The target is ragulator complex protein LAMTOR5-like from Comatulida, possibly a single domain of it: MEGELDIQLDKTMNAPGVTGVICTDQQGLCLGVKGESLSQSAGLVTGLAQQAALLSSDGSKVPVVCLEYEKGNILIKSEKGVSMAVRKVKL

The starting antibody Fv, numbered sequentially along each chain, is: VH: QVQLQESGPGLVKPSETLSVTCTVSGGSISSFSDDWGWIRQPPGKGLEWIGSIDSFEFTLYNPSLKSRVTISVDTSKNQFSLKLSSVTAADTAVYYCARIGVVPLGSNHTRFAYFFDHWGQGTLVTVSS VL: DIQMTQSPSTLSASVGDSVTITCRASQSISIALAWYQQKPGKAPKLLIYKASTLQSGVPSRFSGSGSGTEFTLTISSLQPDDFATYYCQQSSGYTWTFGQGTKLEIK

Computed backbone of the complex, before any changes:
């Protein structure tokens, strides 16, 4: 149940400066979350990823949405019906 | 099956920037589960890890090279690239790209082993005037 | 940085022999260790990861053991195809390093 996804979330948390990660399905349901809370943003994460994908005219490029803040950023992308968002602080 | 192919200039002048590109086939560079890396080997010498990049473009660099190295991705071409600035003869090497496998060391998922499970054929880059 | 020291630097053996190559880490790396085989003019090939896990497609005469700071690669019943240089690689922490290599020469 927590097998491969849980391993992937923990691996992502291991990167320098990463403070939170969330994974969502196509409906905006939180499939997993680690670190600083992104769980209340699951629907917004999914919506942003889905809208960004529509901007790719040929469908071959996987866009990354970057929300840049003074002290860090949130990176959001989708693959195969799953969206992931990563909160990272500047080191 | 995942396959990697390096392409590069062959010859680079001292003080210039060395650039090598890795084209990935049989898999997607944007996969959440895969990391990608660069390794080099001077002729007749051992292997040196240069750095890695993940699907969110987070990089790790060998500290001895960190000030001169940049690794980047181009998802539209399914490629990732290495740039090494201010080169000298010491940077002459075969440059390899590789896929990085990752497994947890134990059940608590706080430590991981990383290893290079697929390699390109390598491309020699010579730094000479 | 974690230094990886391999011994011996060169090893000569006959077909059918069993040999052991040792890799020592300057500090504990738990089991975050991999072994590679490299033939002249070719890219390295992964043999073993996580100290003792055999990569798919690698003959069972290759085996790895160890944890912490001392690790071994054992090749039983050497074949002519096993003539190569062998490298260990650690991935504890954010800086990854290779051993200096061991050249296995078959008599």

All structures and effects on binding below are computed estimates, and none has been tested by experiment.

The first step is heavy-chain D35->N, and predicted binding is greatly reduced. In the starting design, D35 in CDR-H1 forms a salt bridge with target K11. Asparagine has nearly the same shape but no charge, and the variant cannot be placed reliably on the target, which suggests that the charge pairing matters. The start remains the running best.

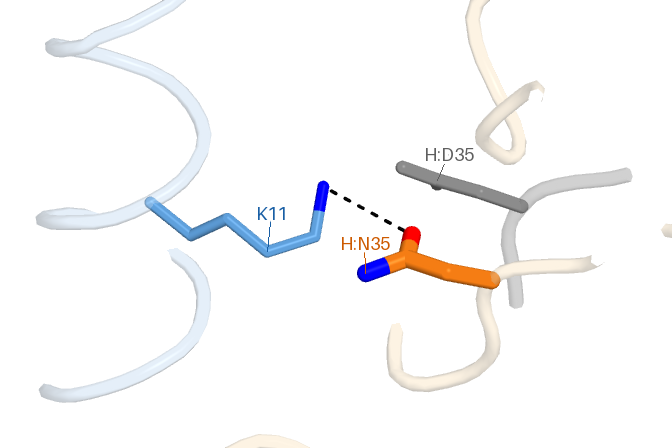
Heavy-chain D35->N beside target K11, with the old side chain gray, the new one orange and target residues blue. Only one of the repeated predictions is pictured each time, with dashes for its possible hydrogen bonds; the text goes by what most predictions agree on, which may be fewer bonds.

Heavy-chain H109->Y with Y114->Q, both in CDR-H3, is strongly disfavored by the calculation. H109 hydrogen-bonds to target D6 and D10 and rests against I7, while Y114 only grazes K11 and N14. The model finds no convincing complex, so neither replacement can be singled out.

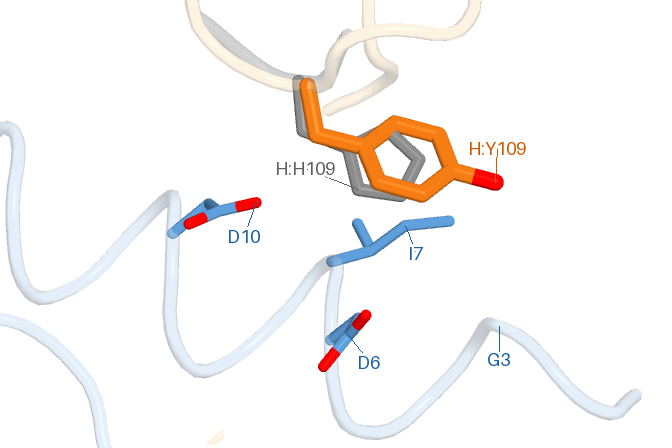
Heavy-chain H109->Y near target D6, I7 and D10.

Next come heavy-chain S30->D and F56->R, and predicted binding falls sharply. S30 makes a backbone hydrogen bond with target K77, and F56 in CDR-H2 lies across target L75, K77, M84 and V86. A charged arginine plausibly suits that largely nonpolar strand surface poorly, although the paired change and an uncertain binding geometry leave this unproven.

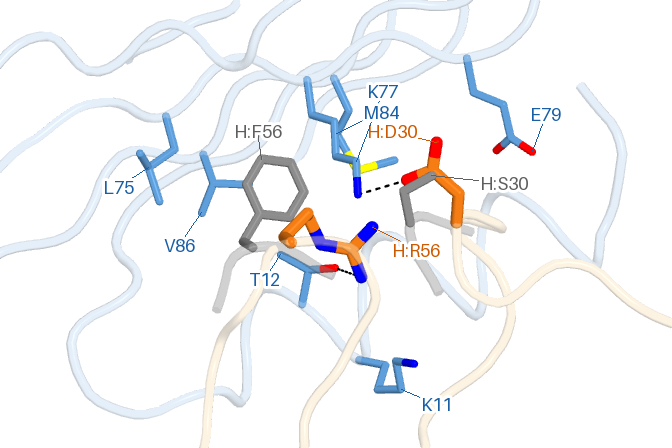
Heavy-chain F56->R and S30->D with target L75, K77, M84 and V86.

Pairing heavy-chain D54->T with S55->R also greatly reduces predicted binding. D54 sits at the edge of target K11, and S55 has a backbone hydrogen bond with target K77. Removing an acid and adding a base near these lysines could be repulsive, but there is no dependable model of the complex to check.

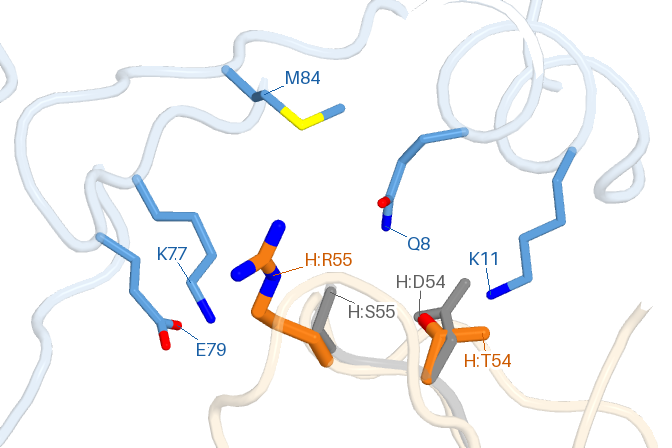
Heavy-chain S55->R and D54->T, overlaid on the earlier design's pose, near target K11 and K77.

Heavy-chain S31->R plus F58->Y is disfavored by the calculation. R31 only brushes target E79, where serine made a backbone hydrogen bond. Y58 keeps the phenylalanine's contacts with target V18, V86 and K88 but loses L75. The bond between heavy-chain S30 and target K77 also goes, so the cost may be spread over both loops.

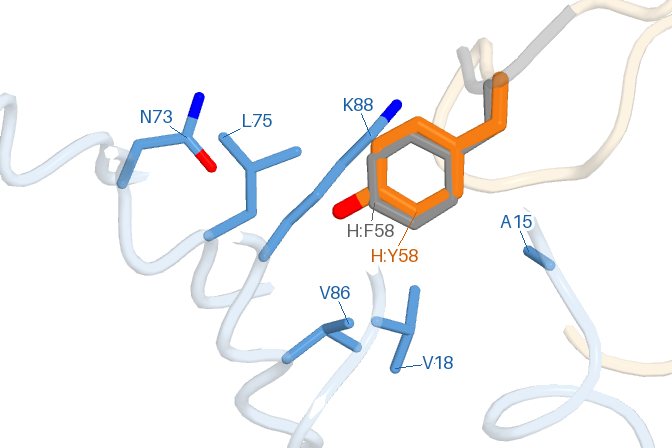
Heavy-chain F58->Y among target V18, L75, V86 and K88.

The next step combines heavy-chain S30->A, F32->V, F56->L and Y114->F, and predicted binding is far weaker, with no trustworthy placement. F32 normally covers target K77, S78, E79 and M84, adjoining the patch under F56. Shrinking both rings probably leaves this surface underfilled, though the other two replacements may contribute.

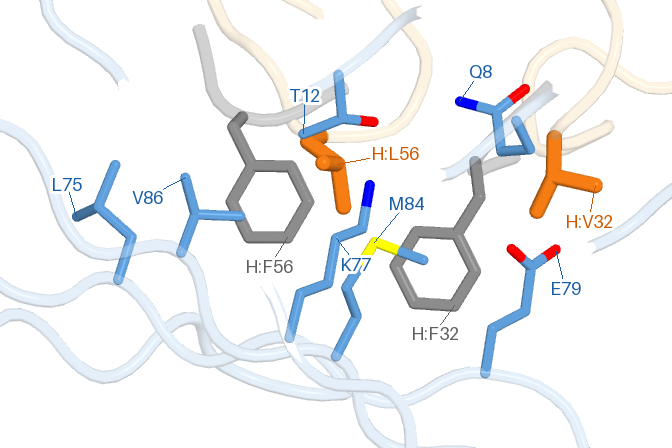
Heavy-chain F32->V and F56->L facing target L75, K77, E79, M84 and V86.

With heavy-chain F32->L and S33->D, predicted binding is reduced. L32 keeps the backbone hydrogen bond with target Q8, adds one with E79, and still touches K77 and E79, but it no longer reaches S78 or M84. D33 remains marginal, near target Q8 and K11. The lost ring packing is a likely cause, though it is not isolated.

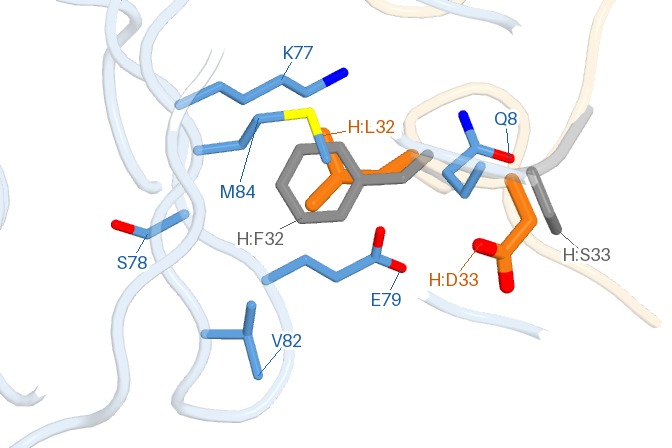
Heavy-chain F32->L and S33->D around target Q8, K77, S78, E79 and M84.

Heavy-chain D54->K alone leaves predicted binding essentially unchanged. The faint contact with target K11 disappears. Heavy-chain S31 gains hydrogen bonds to target K77 and E79, and F32 reaches target V82, while S30 loses its bond to K77. Position 54 apparently does not require a negative charge. The starting design stays the running best.

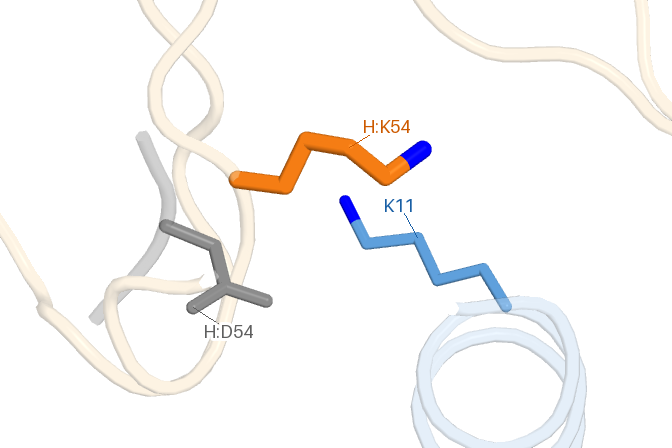
Heavy-chain D54->K near target K11.

At the same position, heavy-chain D54->E is favored by the calculation. E54 has no lasting contact with the target, so any benefit looks indirect. Heavy-chain F32 gains a backbone hydrogen bond with target E79 and F56 reaches target I76, while heavy-chain S30 and F58 let go of target K77 and V18 respectively. These trades do not clearly explain the gain. E54 enters the running best.

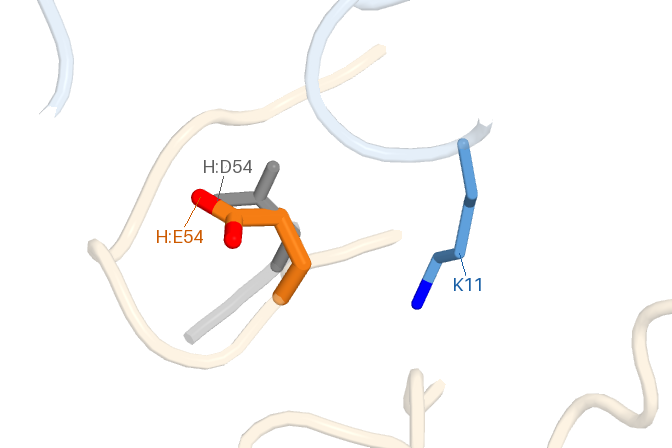
Heavy-chain D54->E near target K11.

Heavy-chain L60->R together with T110->N reduces predicted binding. L60 rests on target P16, a nonpolar contact that arginine fails to hold here. N110 gains a backbone hydrogen bond with target N14, but light-chain Y94 loses its bond to that residue. Heavy-chain S31 gains bonds to target K77 and E79, while S55 and F32 lose theirs. The new polar contacts seem not to cover the losses.

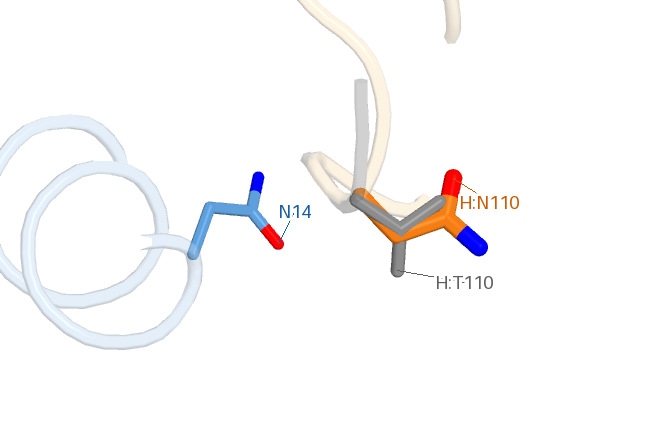
Heavy-chain T110->N beside target N14.

For heavy-chain F58->T with V102->W, predicted binding is improved. T58 leaves target L75 and V86, settles against A15 and P16, and hydrogen-bonds to K88. In CDR-H3, valine touched only target K11, whereas the broad tryptophan ring spans I7, Q8 and K11 along the helix. Heavy-chain F56 shifts from target L75 and I76 toward T12, S30 regains its bond with target K77, and E54 meets target A15. Both replacements look useful, but their shares are unknown, and both are carried forward.

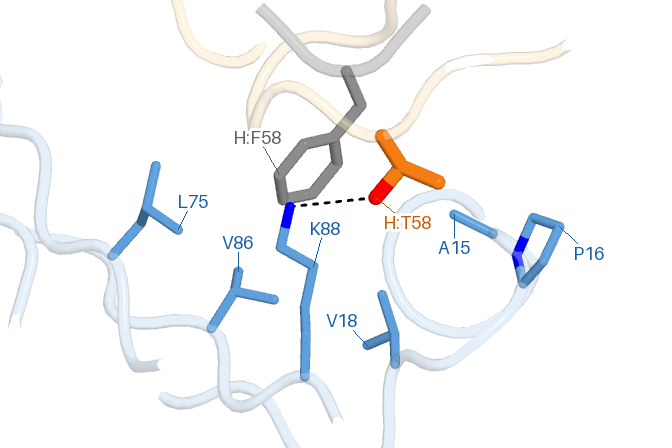
Heavy-chain F58->T among target A15, P16, L75, V86 and K88.

The calculation also favors heavy-chain I29->W, S30->E, E54->D and R111->P together. W29 makes no stable target contact, and E30 trades the backbone bond with target K77 for fleeting contact with K61, K77 and E79. D54 and P111 merely skim the target. Heavy-chain F32 loses its bond with target E79, and H109 loses its bond to target D6 and its packing on I7. The contacts do not explain the gain, though proline might stiffen CDR-H3. This becomes the running best, with position 54 back to aspartate.

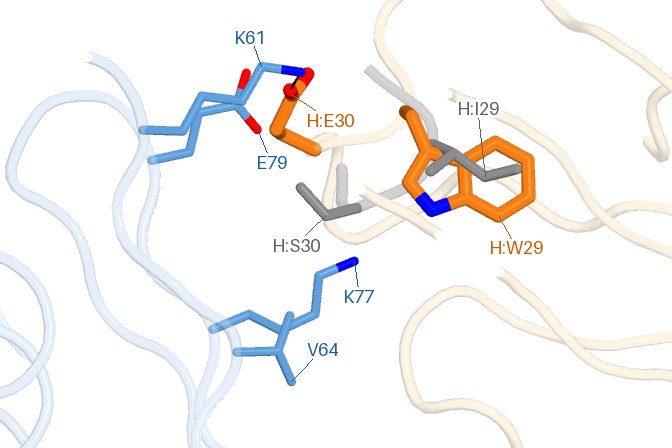
Heavy-chain S30->E and I29->W near target K61, V64, K77 and E79.

Heavy-chain F32->D on its own greatly reduces predicted binding, and the complex can no longer be modeled with confidence. The ring now covers target K77, S78, E79, V82 and M84. Aspartate is too small to fill that space and would put a negative charge near E79 and nonpolar side chains, supporting the idea that this site needs hydrophobic bulk.

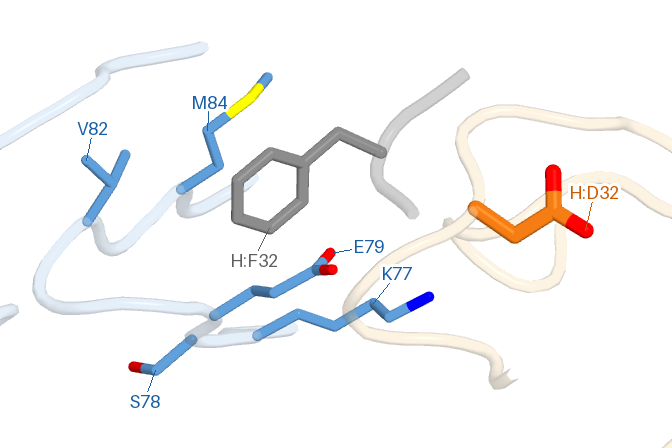
Heavy-chain F32->D, overlaid on the earlier design's pose, with target K77, S78, E79, V82 and M84.

Heavy-chain W29->I, E30->S and F112->L, combined with light-chain Y94->N, are disfavored by the calculation. Position 29 stays off the target, and S30 recovers its bond with target K77. L112 keeps target K11 and N14 but loses D10. Light-chain N94 gives up both the tyrosine's hydrogen bond to the target N14 backbone and its packing on P16. Heavy-chain F32 and H109 regain bonds with target E79 and D6 respectively, but the loss of the aromatic contacts may outweigh this.

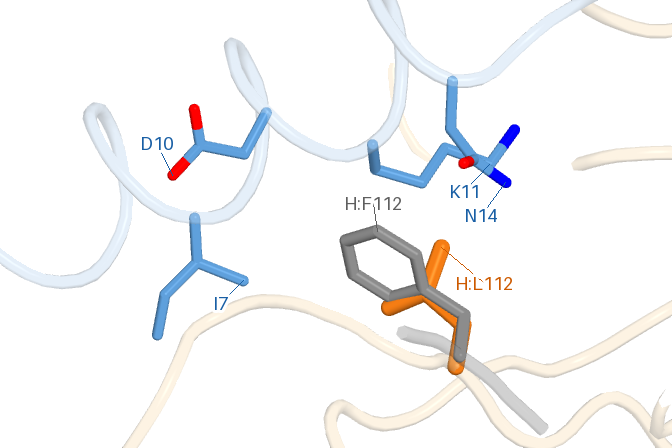
Heavy-chain F112->L against target I7, D10, K11 and N14.

With heavy-chain D54->L, T58->V, L60->R and F112->L, predicted binding drops steeply. V58 still sits on target A15 and P16 but lacks the hydroxyl that bonded to K88. L112 again misses target D10, R60 this time keeps target P16, and L54 stays peripheral. Heavy-chain S55, F56 and P104 lose contacts with target K77, T12 and I7 respectively, while F56 and H109 pick up target L75 and D6. Several modest losses may be adding up.

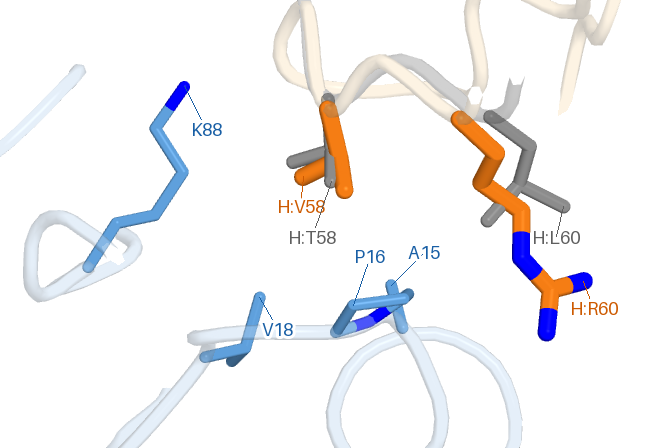
Heavy-chain T58->V and L60->R near target A15, P16, V18 and K88.

Heavy-chain T59->K makes no appreciable difference to predicted binding. Either side chain only skirts target P16, so the added charge probably has no partner. The running best keeps threonine.

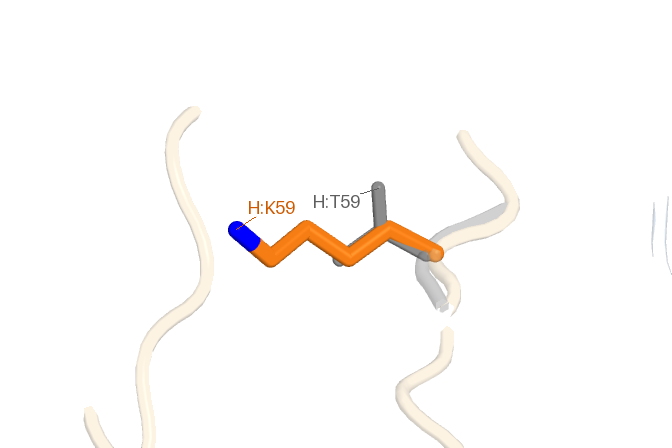
Heavy-chain T59->K, with no target residue close enough to be drawn.

After heavy-chain E30->S alone, predicted binding is about the same. The glutamate's loose contacts with target K61 and K77 vanish, leaving serine faintly touching E79. E30 therefore seems dispensable, and is unlikely to explain the earlier gain by itself. The running best retains it.

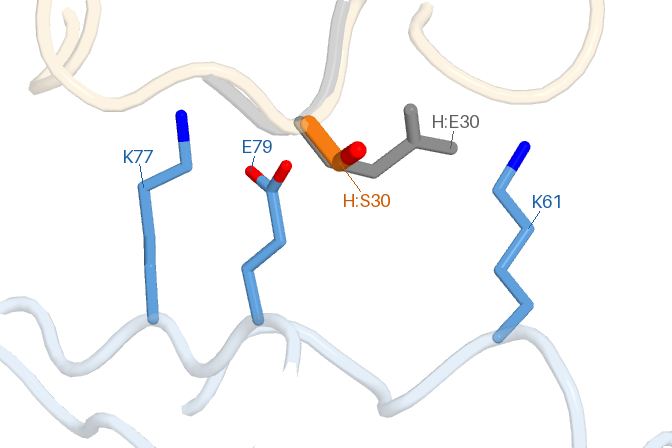
Heavy-chain E30->S near target K61, K77 and E79.

The best design overall carries heavy-chain I29->W, S30->E, F58->T, V102->W and R111->P. It has a confidently modeled interface and far better predicted binding than the start: VH: QVQLQESGPGLVKPSETLSVTCTVSGGSWESFSDDWGWIRQPPGKGLEWIGSIDSFETTLYNPSLKSRVTISVDTSKNQFSLKLSSVTAADTAVYYCARIGWVPLGSNHTPFAYFFDHWGQGTLVTVSS VL: DIQMTQSPSTLSASVGDSVTITCRASQSISIALAWYQQKPGKAPKLLIYKASTLQSGVPSRFSGSGSGTEFTLTISSLQPDDFATYYCQQSSGYTWTFGQGTKLEIK

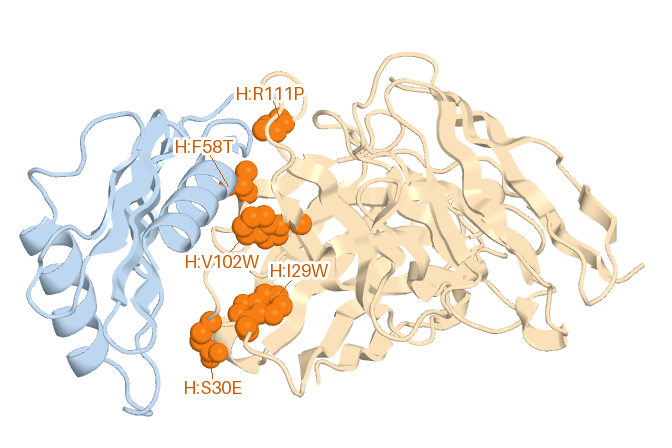
The whole final complex, with the target pale blue, the binder pale orange and side chains that differ from the start as orange spheres.

For this target, the predictions favor aromatic cover on the strands and a charge partner on the helix. The clearest requirements are heavy-chain D35, pairing with target K11, and heavy-chain F32, lying over target K77, S78, E79, V82 and M84. Heavy-chain F56 extends that cover to target T12 and V86, and S31 and S55 add backbone hydrogen bonds with target E79 and K77.

Evidence from combined replacements also favors large rings along the target helix: heavy-chain W102 on I7, Q8 and K11, and F112 on D10, K11 and N14. At the adjoining target loop, it favors a small hydroxyl-bearing residue at heavy-chain 58 to reach target K88, with heavy-chain L60 and light-chain Y94 against target P16.

Heavy-chain positions 30, 54 and 59 tolerate some changes of charge. The calculations argue against neutralizing heavy-chain D35 or putting an acid at position 32 and, less directly, against shrinking the aromatics at heavy-chain 32, 56 and 112 or light-chain 94, or introducing arginine at heavy-chain 55, 56 or 60.